# Mutating a helical minibinder against RecX

The starting design was a 69-residue minibinder that sat with its second and third helices against the bacterial regulatory protein RecX.

Target sequence: MRRLSKNSELSAQLDAQADDGWGDTPELEHGQAPDAPNAHDMALRLLSRREHGAGELARKLQQRGVSREQAHEAIAELAEQGWQSDVRFAEQFARDHAARGDGPLKIRAALQSRGVPEHMLAEALKTLDVDWLLSACAARIKRFGADVPTDAAEQARQQRFLMTRGFSASDARTAVRTNDFNQD

Starting binder: MSEKEIKIEEAEEIKELAVEAPRDKGFKDEIKPIVNLIKDEDDLDTIDLLIKILRAIIRRKRRRRRRRR

Predicted complex (target, then binder):
Amino acid sequence: MRRLSKNSELSAQLDAQADDGWGDTPELEHGQAPDAPNAHDMALRLLSRREHGAGELARKLQQRGVSREQAHEAIAELAEQGWQSDVRFAEQFARDHAARGDGPLKIRAALQSRGVPEHMLAEALKTLDVDWLLSACAARIKRFGADVPTDAAEQARQQRFLMTRGFSASDARTAVRTNDFNQD
Amino acid sequence: MSEKEIKIEEAEEIKELAVEAPRDKGFKDEIKPIVNLIKDEDDLDTIDLLIKILRAIIRRKRRRRRRRR
Repeated sequence: MRRLSKNSELSAQLDAQADDGWGDTPELEHGQAPDAPNAHDMALRLLSRREHGAGELARKLQQRGVSREQAHEAIAELAEQGWQSDVRFAEQFARDHAARGDGPLKIRAALQSRGVPEHMLAEALKTLDVDWLLSACAARIKRFGADVPTDAAEQARQQRFLMTRGFSASDARTAVRTNDFNQD
Repeated sequence: MSEKEIKIEEAEEIKELAVEAPRDKGFKDEIKPIVNLIKDEDDLDTIDLLIKILRAIIRRKRRRRRRRR
């Protein structure tokens, strides 16, 4: 195993991540004593509740009294064993946000800001395989109702809303011009 | 049964039939919000459009699976 290369990538991920509050609010461990659970067991308990990116997991461990070095080592171990995965974290994050009506550009930016490497977030979005045009159409209908806007000012207004939600300009433009969902 | 209730049953049936295997969990998560929008919507024309979107998503997913196999 290339420990130095793996630890360097993990450390870079941890440095890039900010406290995002996505999912759980970190709870400070109360009553921590000299015999508190080790970093590995703490991380497994956190992962049993949901996926975590490596940076978020390390931050939570450190807030619970684990040293930075112990957190990195435990997470690298758990990632090697398959318990922690930035790709699975990115998939769950993207799925949840797509279900809320966020477009792919917003989801991508959010994952990047959380330190997910480009190749992992790209893999996650490909695996998710969301039809972003149809998602944009659903977002338009939810916000503005069934009617396709007929005047240019209203079309531009709805298009700007969809782009703010993170849909591409192409999908936003198409989504405000038709209710025909038949595809080639 | 009301016309809205009939359309809600159609959307629920579509959701249940779309999940053919355990690997379809992510797909169910994609269509579930649309089913929820249908349940919250009062306008029948809007409900019809959301059902059309739901069916279009399913057609696209089935077409992509065939090409990848």

On helix 2, binder residues D29, E30, P33 and L37 rested against target R95, V130, A99 and K142, respectively. On helix 3, binder L49, L50, I53, A56 and I57 covered a largely nonpolar target patch that included L134, A138, I141 and F181. Farther along, binder R60, K61 and R64 faced the acidic target pair D129 and D131.

All structures were computed, and every statement about binding is a prediction from a modeled interface, not a measurement. Each trial was compared with the best design up to that point, called the reference.

## Trial 1: R59Y

R59Y was predicted to bind more tightly and became the reference. The arginine had only grazed target F181 and N182, and the tyrosine made no lasting contact. Elsewhere, binder R64 gained a hydrogen bond to the backbone of target D129, and binder R67 formed a salt bridge with target D184, so the benefit may have been indirect.

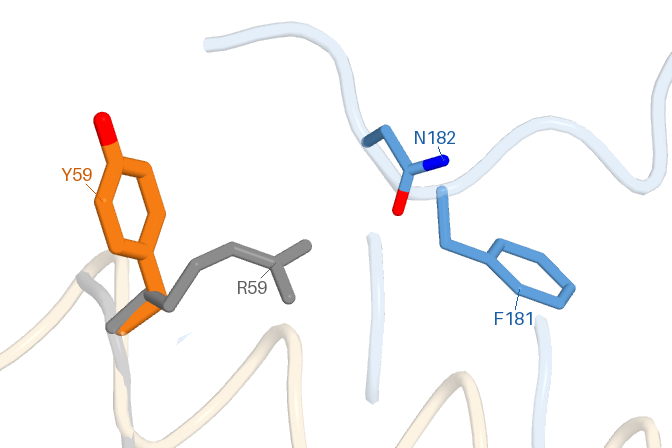
R59Y beside target F181 and N182, with the old side chain in gray, the new one in orange and target residues in blue. Throughout, dashed lines are the polar contacts of just the one model drawn; a bond that most other predictions lack is treated as absent in the text.

## Trial 2: R64K

With R64K, the design was expected to be a much weaker binder, and the mutation was dropped. Arginine had formed salt bridges with target D129 and D131 and a hydrogen bond to the D129 backbone. Lysine kept only the D129 bridge, and binder R67 lost target D184. Lysine has the same charge but spans fewer hydrogen-bond partners, which may have mattered in this particular reference.

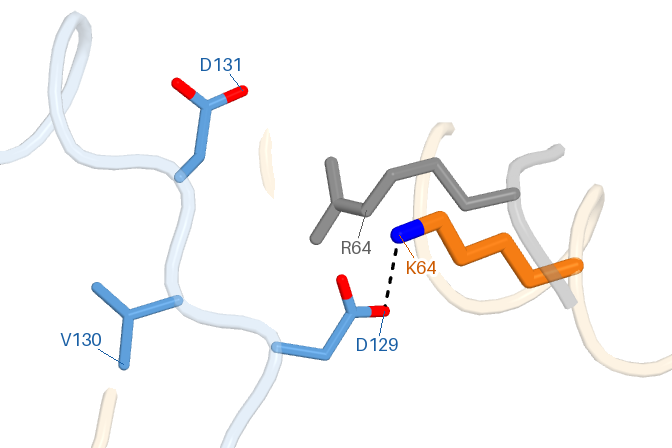
R64K with target D129, V130 and D131.

## Trial 3: L37Y and I53V

Together, L37Y and I53V were predicted to bind more tightly, and both were carried forward. Binder L37 had touched only target K142, whereas the larger tyrosine also reached A138 and A139 and hydrogen-bonded to R165. At binder position 53, valine kept target F181 and traded C137 and A138 for L134.

Binder E41 also gained a salt bridge with target K142, although binder R64 lost its backbone hydrogen bond and R67 its salt bridge. Tyrosine's wider reach is a plausible contributor, but neither mutation was tested alone.

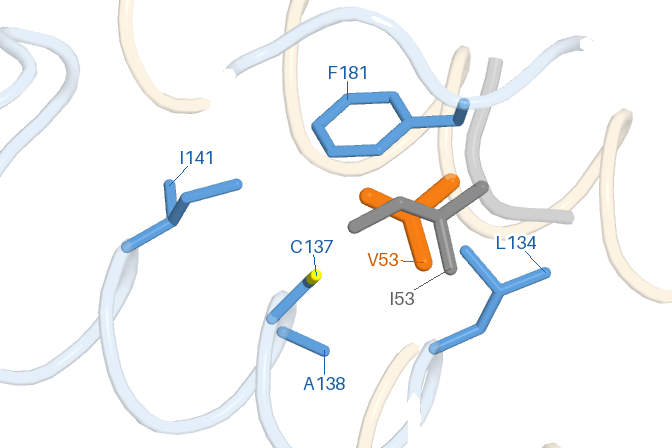
I53V among target L134, C137, A138, I141 and F181.

## Trial 4: L50P

L50P was predicted to bind far more weakly and was not kept. The leucine had nestled against target A138 and I141, and the variant could not be placed reliably on RecX. Proline removes a backbone hydrogen-bond donor, so it may have distorted helix 3 as well as losing leucine's fit.

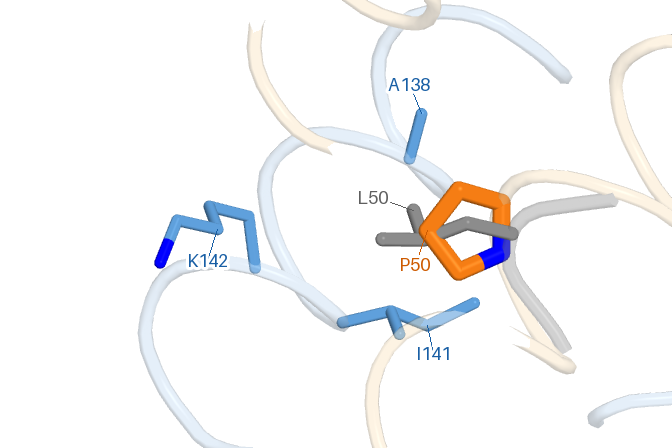
L50P overlaid on the reference pose, near target A138, I141 and K142.

## Trial 5: L50W

L50W was also expected to be a far weaker binder, so leucine stayed. No dependable bound structure emerged. Tryptophan is hydrophobic, but its double ring was probably too bulky for the space that leucine filled beside target A138 and I141.

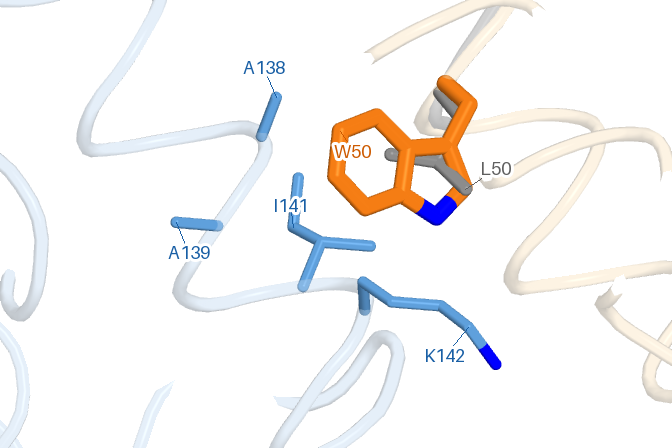
L50W superimposed on the reference pose, with target A138, A139, I141 and K142.

## Trial 6: R60I and R63Y

The variant carrying R60I and R63Y was predicted to bind much more weakly and was discarded. Binder R60 had made a salt bridge with target D131, leaned on L134 and hydrogen-bonded to the backbones of F181 and Q183. Isoleucine retained only the L134 contact. Binder R63 had paired with target D184, while tyrosine found no stable partner, and binder Y37 also lost target A139 and R165. Removing two positive charges opposite acidic residues likely hurt, though their shares could not be separated.

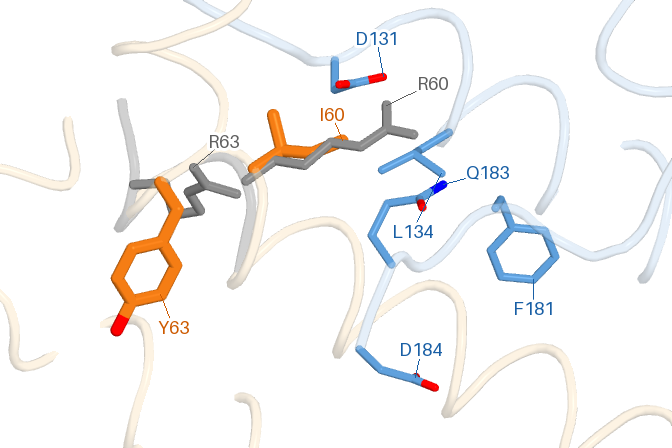
R60I and R63Y with target D131, L134, F181, Q183 and D184.

## Trial 7: L50V

Much weaker binding was predicted for L50V, leaving the reference unchanged. The variant had no trustworthy placement. Valine is shorter than leucine and less suited to a helix, and may have fallen short of target A138 and I141. Alongside proline and tryptophan, it suggested that this site depended on leucine's shape as well as its nonpolar character.

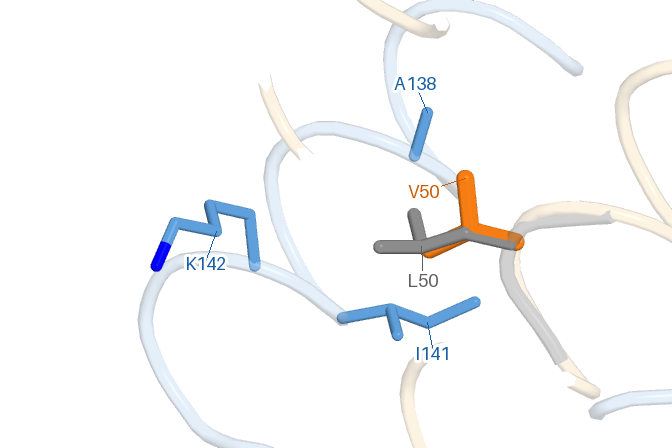
L50V laid onto the reference pose, beside target A138, I141 and K142.

## Trial 8: P33V

P33V was predicted to bind about as tightly as the reference and was not adopted. Proline had touched target A99 and G101; valine kept only A99, and binder Y37 lost target A139. Another small nonpolar residue apparently served about equally well here.

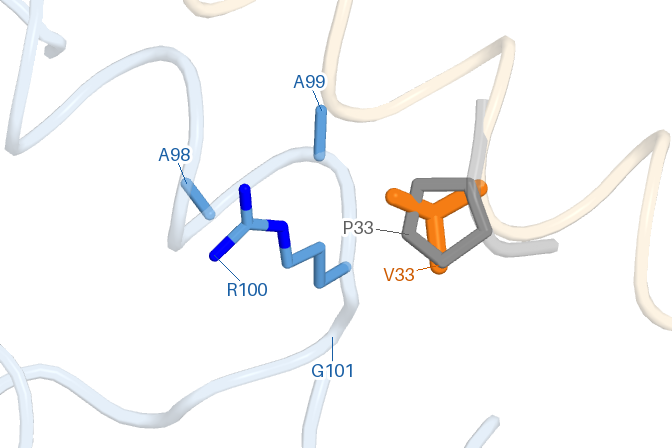
P33V next to target A98, A99, R100 and G101.

## Trial 9: K32I and R60E

Combining K32I with R60E was expected to give a far weaker binder, and neither was retained. Binder K32 had merely brushed target A99, whereas R60 had engaged target D131, L134, F181 and Q183. The variant's position on RecX was uncertain. Repulsion between the new glutamate and target D131 is a reasonable explanation, but K32I may have contributed.

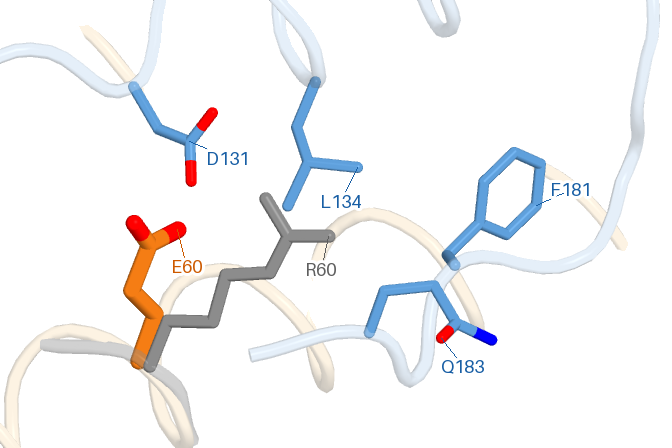
R60E overlaid on the reference pose, with target D131, L134, F181 and Q183.

## Trial 10: R64W

R64W left predicted binding essentially unchanged, and the reference stood. The salt bridge to target D129 disappeared, and tryptophan made no persistent contact. Target L134 was now touched by binder A56 instead of R60.

The contacts did not fully explain why tryptophan was tolerated when lysine had not been. However, binder R64 had fewer interactions in this reference than in trial 2, so there may have been less to lose.

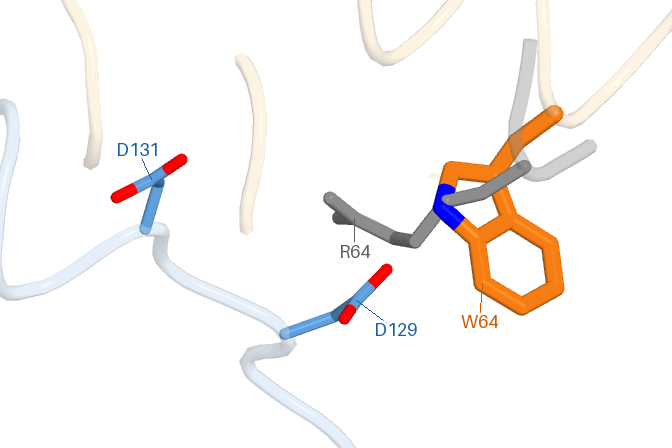
R64W near target D129 and D131.

## Trial 11: P33L and Y37R

The P33L and Y37R pair was predicted to bind far more weakly and was set aside. Binder P33 had met target A99 and G101, and Y37 had contacted target A138, A139, K142 and R165. No reliable complex showed what replaced these contacts. Arginine may have been repelled by target K142 and R165, or leucine may have crowded the site at A99.

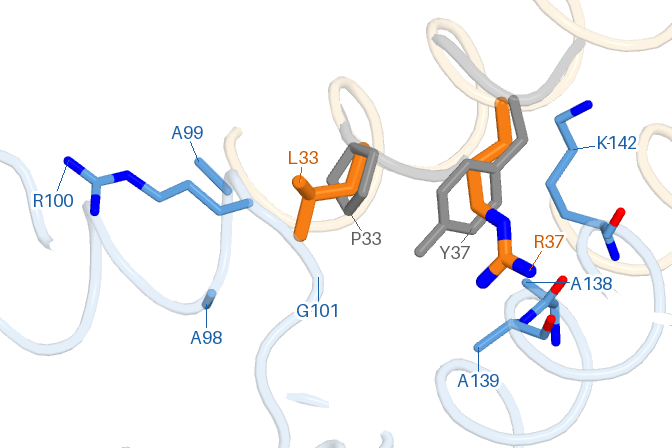
P33L and Y37R on the reference pose, with target residues including A99, G101, A138 and K142.

## Trial 12: L49Y

L49Y was expected to be a much weaker binder and was rejected. The leucine had fitted among target I141, A146, N179 and F181, and the variant found no convincing bound arrangement. A larger, rigid ring with a polar tip probably suited that site poorly.

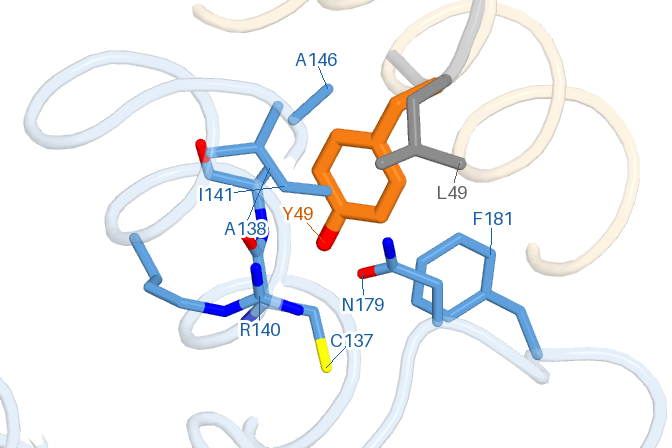
L49Y superimposed on the reference pose, among target residues including I141, A146, N179 and F181.

## Trial 13: G26F and D40Y

With G26F and D40Y, the design was predicted to bind more weakly, so neither was kept. Binder G26 had scarcely reached target R95, while phenylalanine lay against R95, T127 and L128. Binder D40 had skimmed target K142, and tyrosine held no contact.

Binder Y37 gained a hydrogen bond to the backbone of target K142 but lost A138 and A139, and binder P33 lost target G101. Disturbed packing along helix 2, or the missing negative charge, may have outweighed the new contacts.

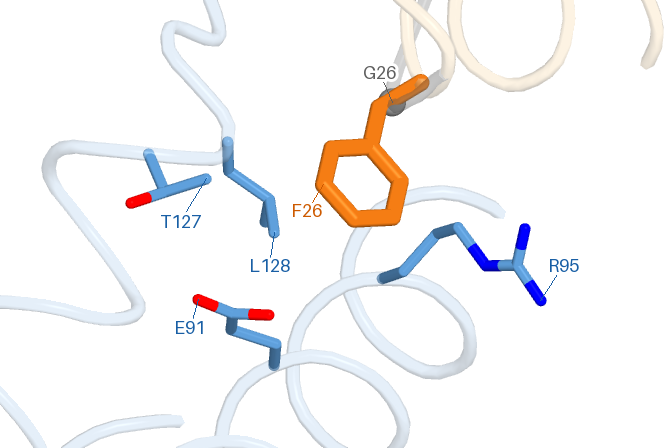
G26F with target E91, R95, T127 and L128.

## Trial 14: Y37E and L49V

A far weaker binder was expected from Y37E with L49V, and the reference was retained. Glutamate touched target K142 and hydrogen-bonded to it through the binder backbone, but lost tyrosine's contacts with target A138, A139 and R165. Valine kept target I141, A146 and F181 but not N179. The salt bridge to target K142 shifted from binder E41 to D42. Both smaller residues covered less of the target, and either could have been responsible.

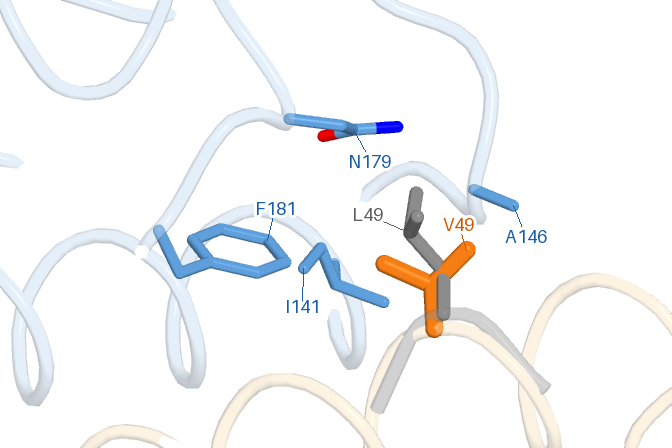
L49V among target I141, A146, N179 and F181.

## Trial 15: D40N and R63I

D40N plus R63I was predicted to bind much more weakly and was not taken forward. Binder D40 had lain just within reach of target K142, and binder R63 had formed a salt bridge with target D184. The variant could not be positioned with confidence. Each mutation removed a charge complementary to the nearby target surface, which may explain the joint result.

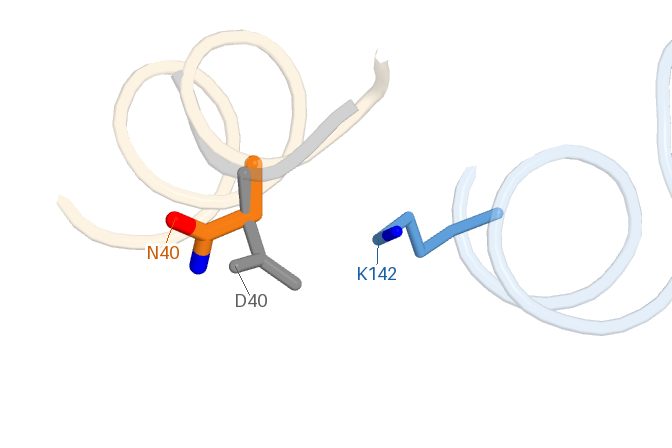
D40N laid onto the reference pose, beside target K142.

## Trial 16: I31L

I31L was predicted to bind more tightly and became the reference. Neither side chain made sustained contact with RecX. Binder I57 gained contact with target D131, and binder R64 regained its hydrogen bond to the target D129 backbone. Meanwhile, binder Y37, E41 and T46 lost interactions with target R165, K142 and I141, respectively. These exchanges gave no clear explanation, though leucine may have favored the helix or altered the binder's internal packing.

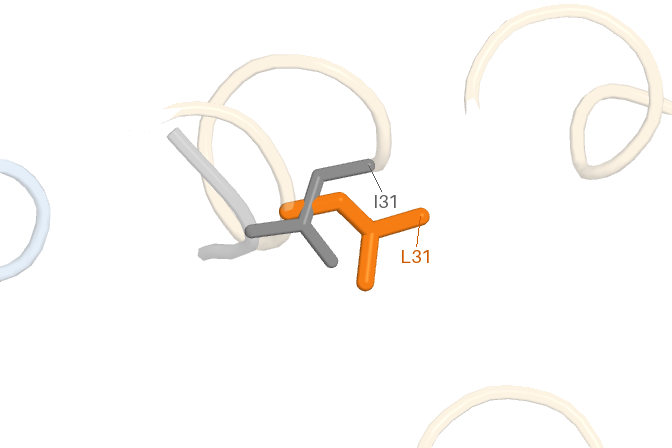
I31L, with no target residue close enough to be drawn.

## The design with I31L, L37Y, I53V and R59Y

The best design overall came from trial 16. It carried these four mutations, had a confidently modeled interface and was predicted to bind far more tightly than the starting design.

Final binder: MSEKEIKIEEAEEIKELAVEAPRDKGFKDELKPIVNYIKDEDDLDTIDLLIKVLRAIIYRKRRRRRRRR

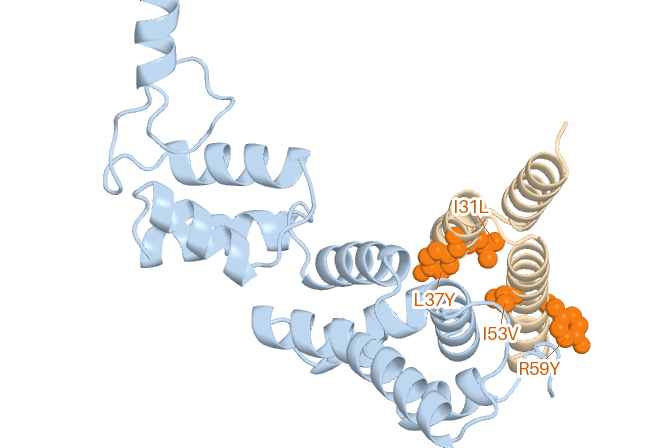
The final complex, with the target in pale blue, the binder in pale orange and side chains that differ from the start as orange spheres.

## What RecX wants from a binder

The predictions favored closely fitted aliphatic residues against target L134, A138, I141 and F181, especially leucines at binder positions 49 and 50. Tyrosine at binder position 37, lying against target A138 and K142, was favored in combination with valine at 53.

Around that core, the models favored complementary charges: binder R60 and R63 opposite target D131 and D184, and binder D40 opposite target K142, although this evidence came from paired mutations. Binder position 33 accepted proline or valine, while the need for R64 appeared to depend on context. Binder L31 and Y59 improved predicted binding without steadily touching the target.

The predictions argued against proline, valine or tryptophan at binder position 50, tyrosine at 49, and assuming that lysine can replace R64. They also disfavored every combination tried that put a charge at position 37 or removed the arginine at 60 or 63.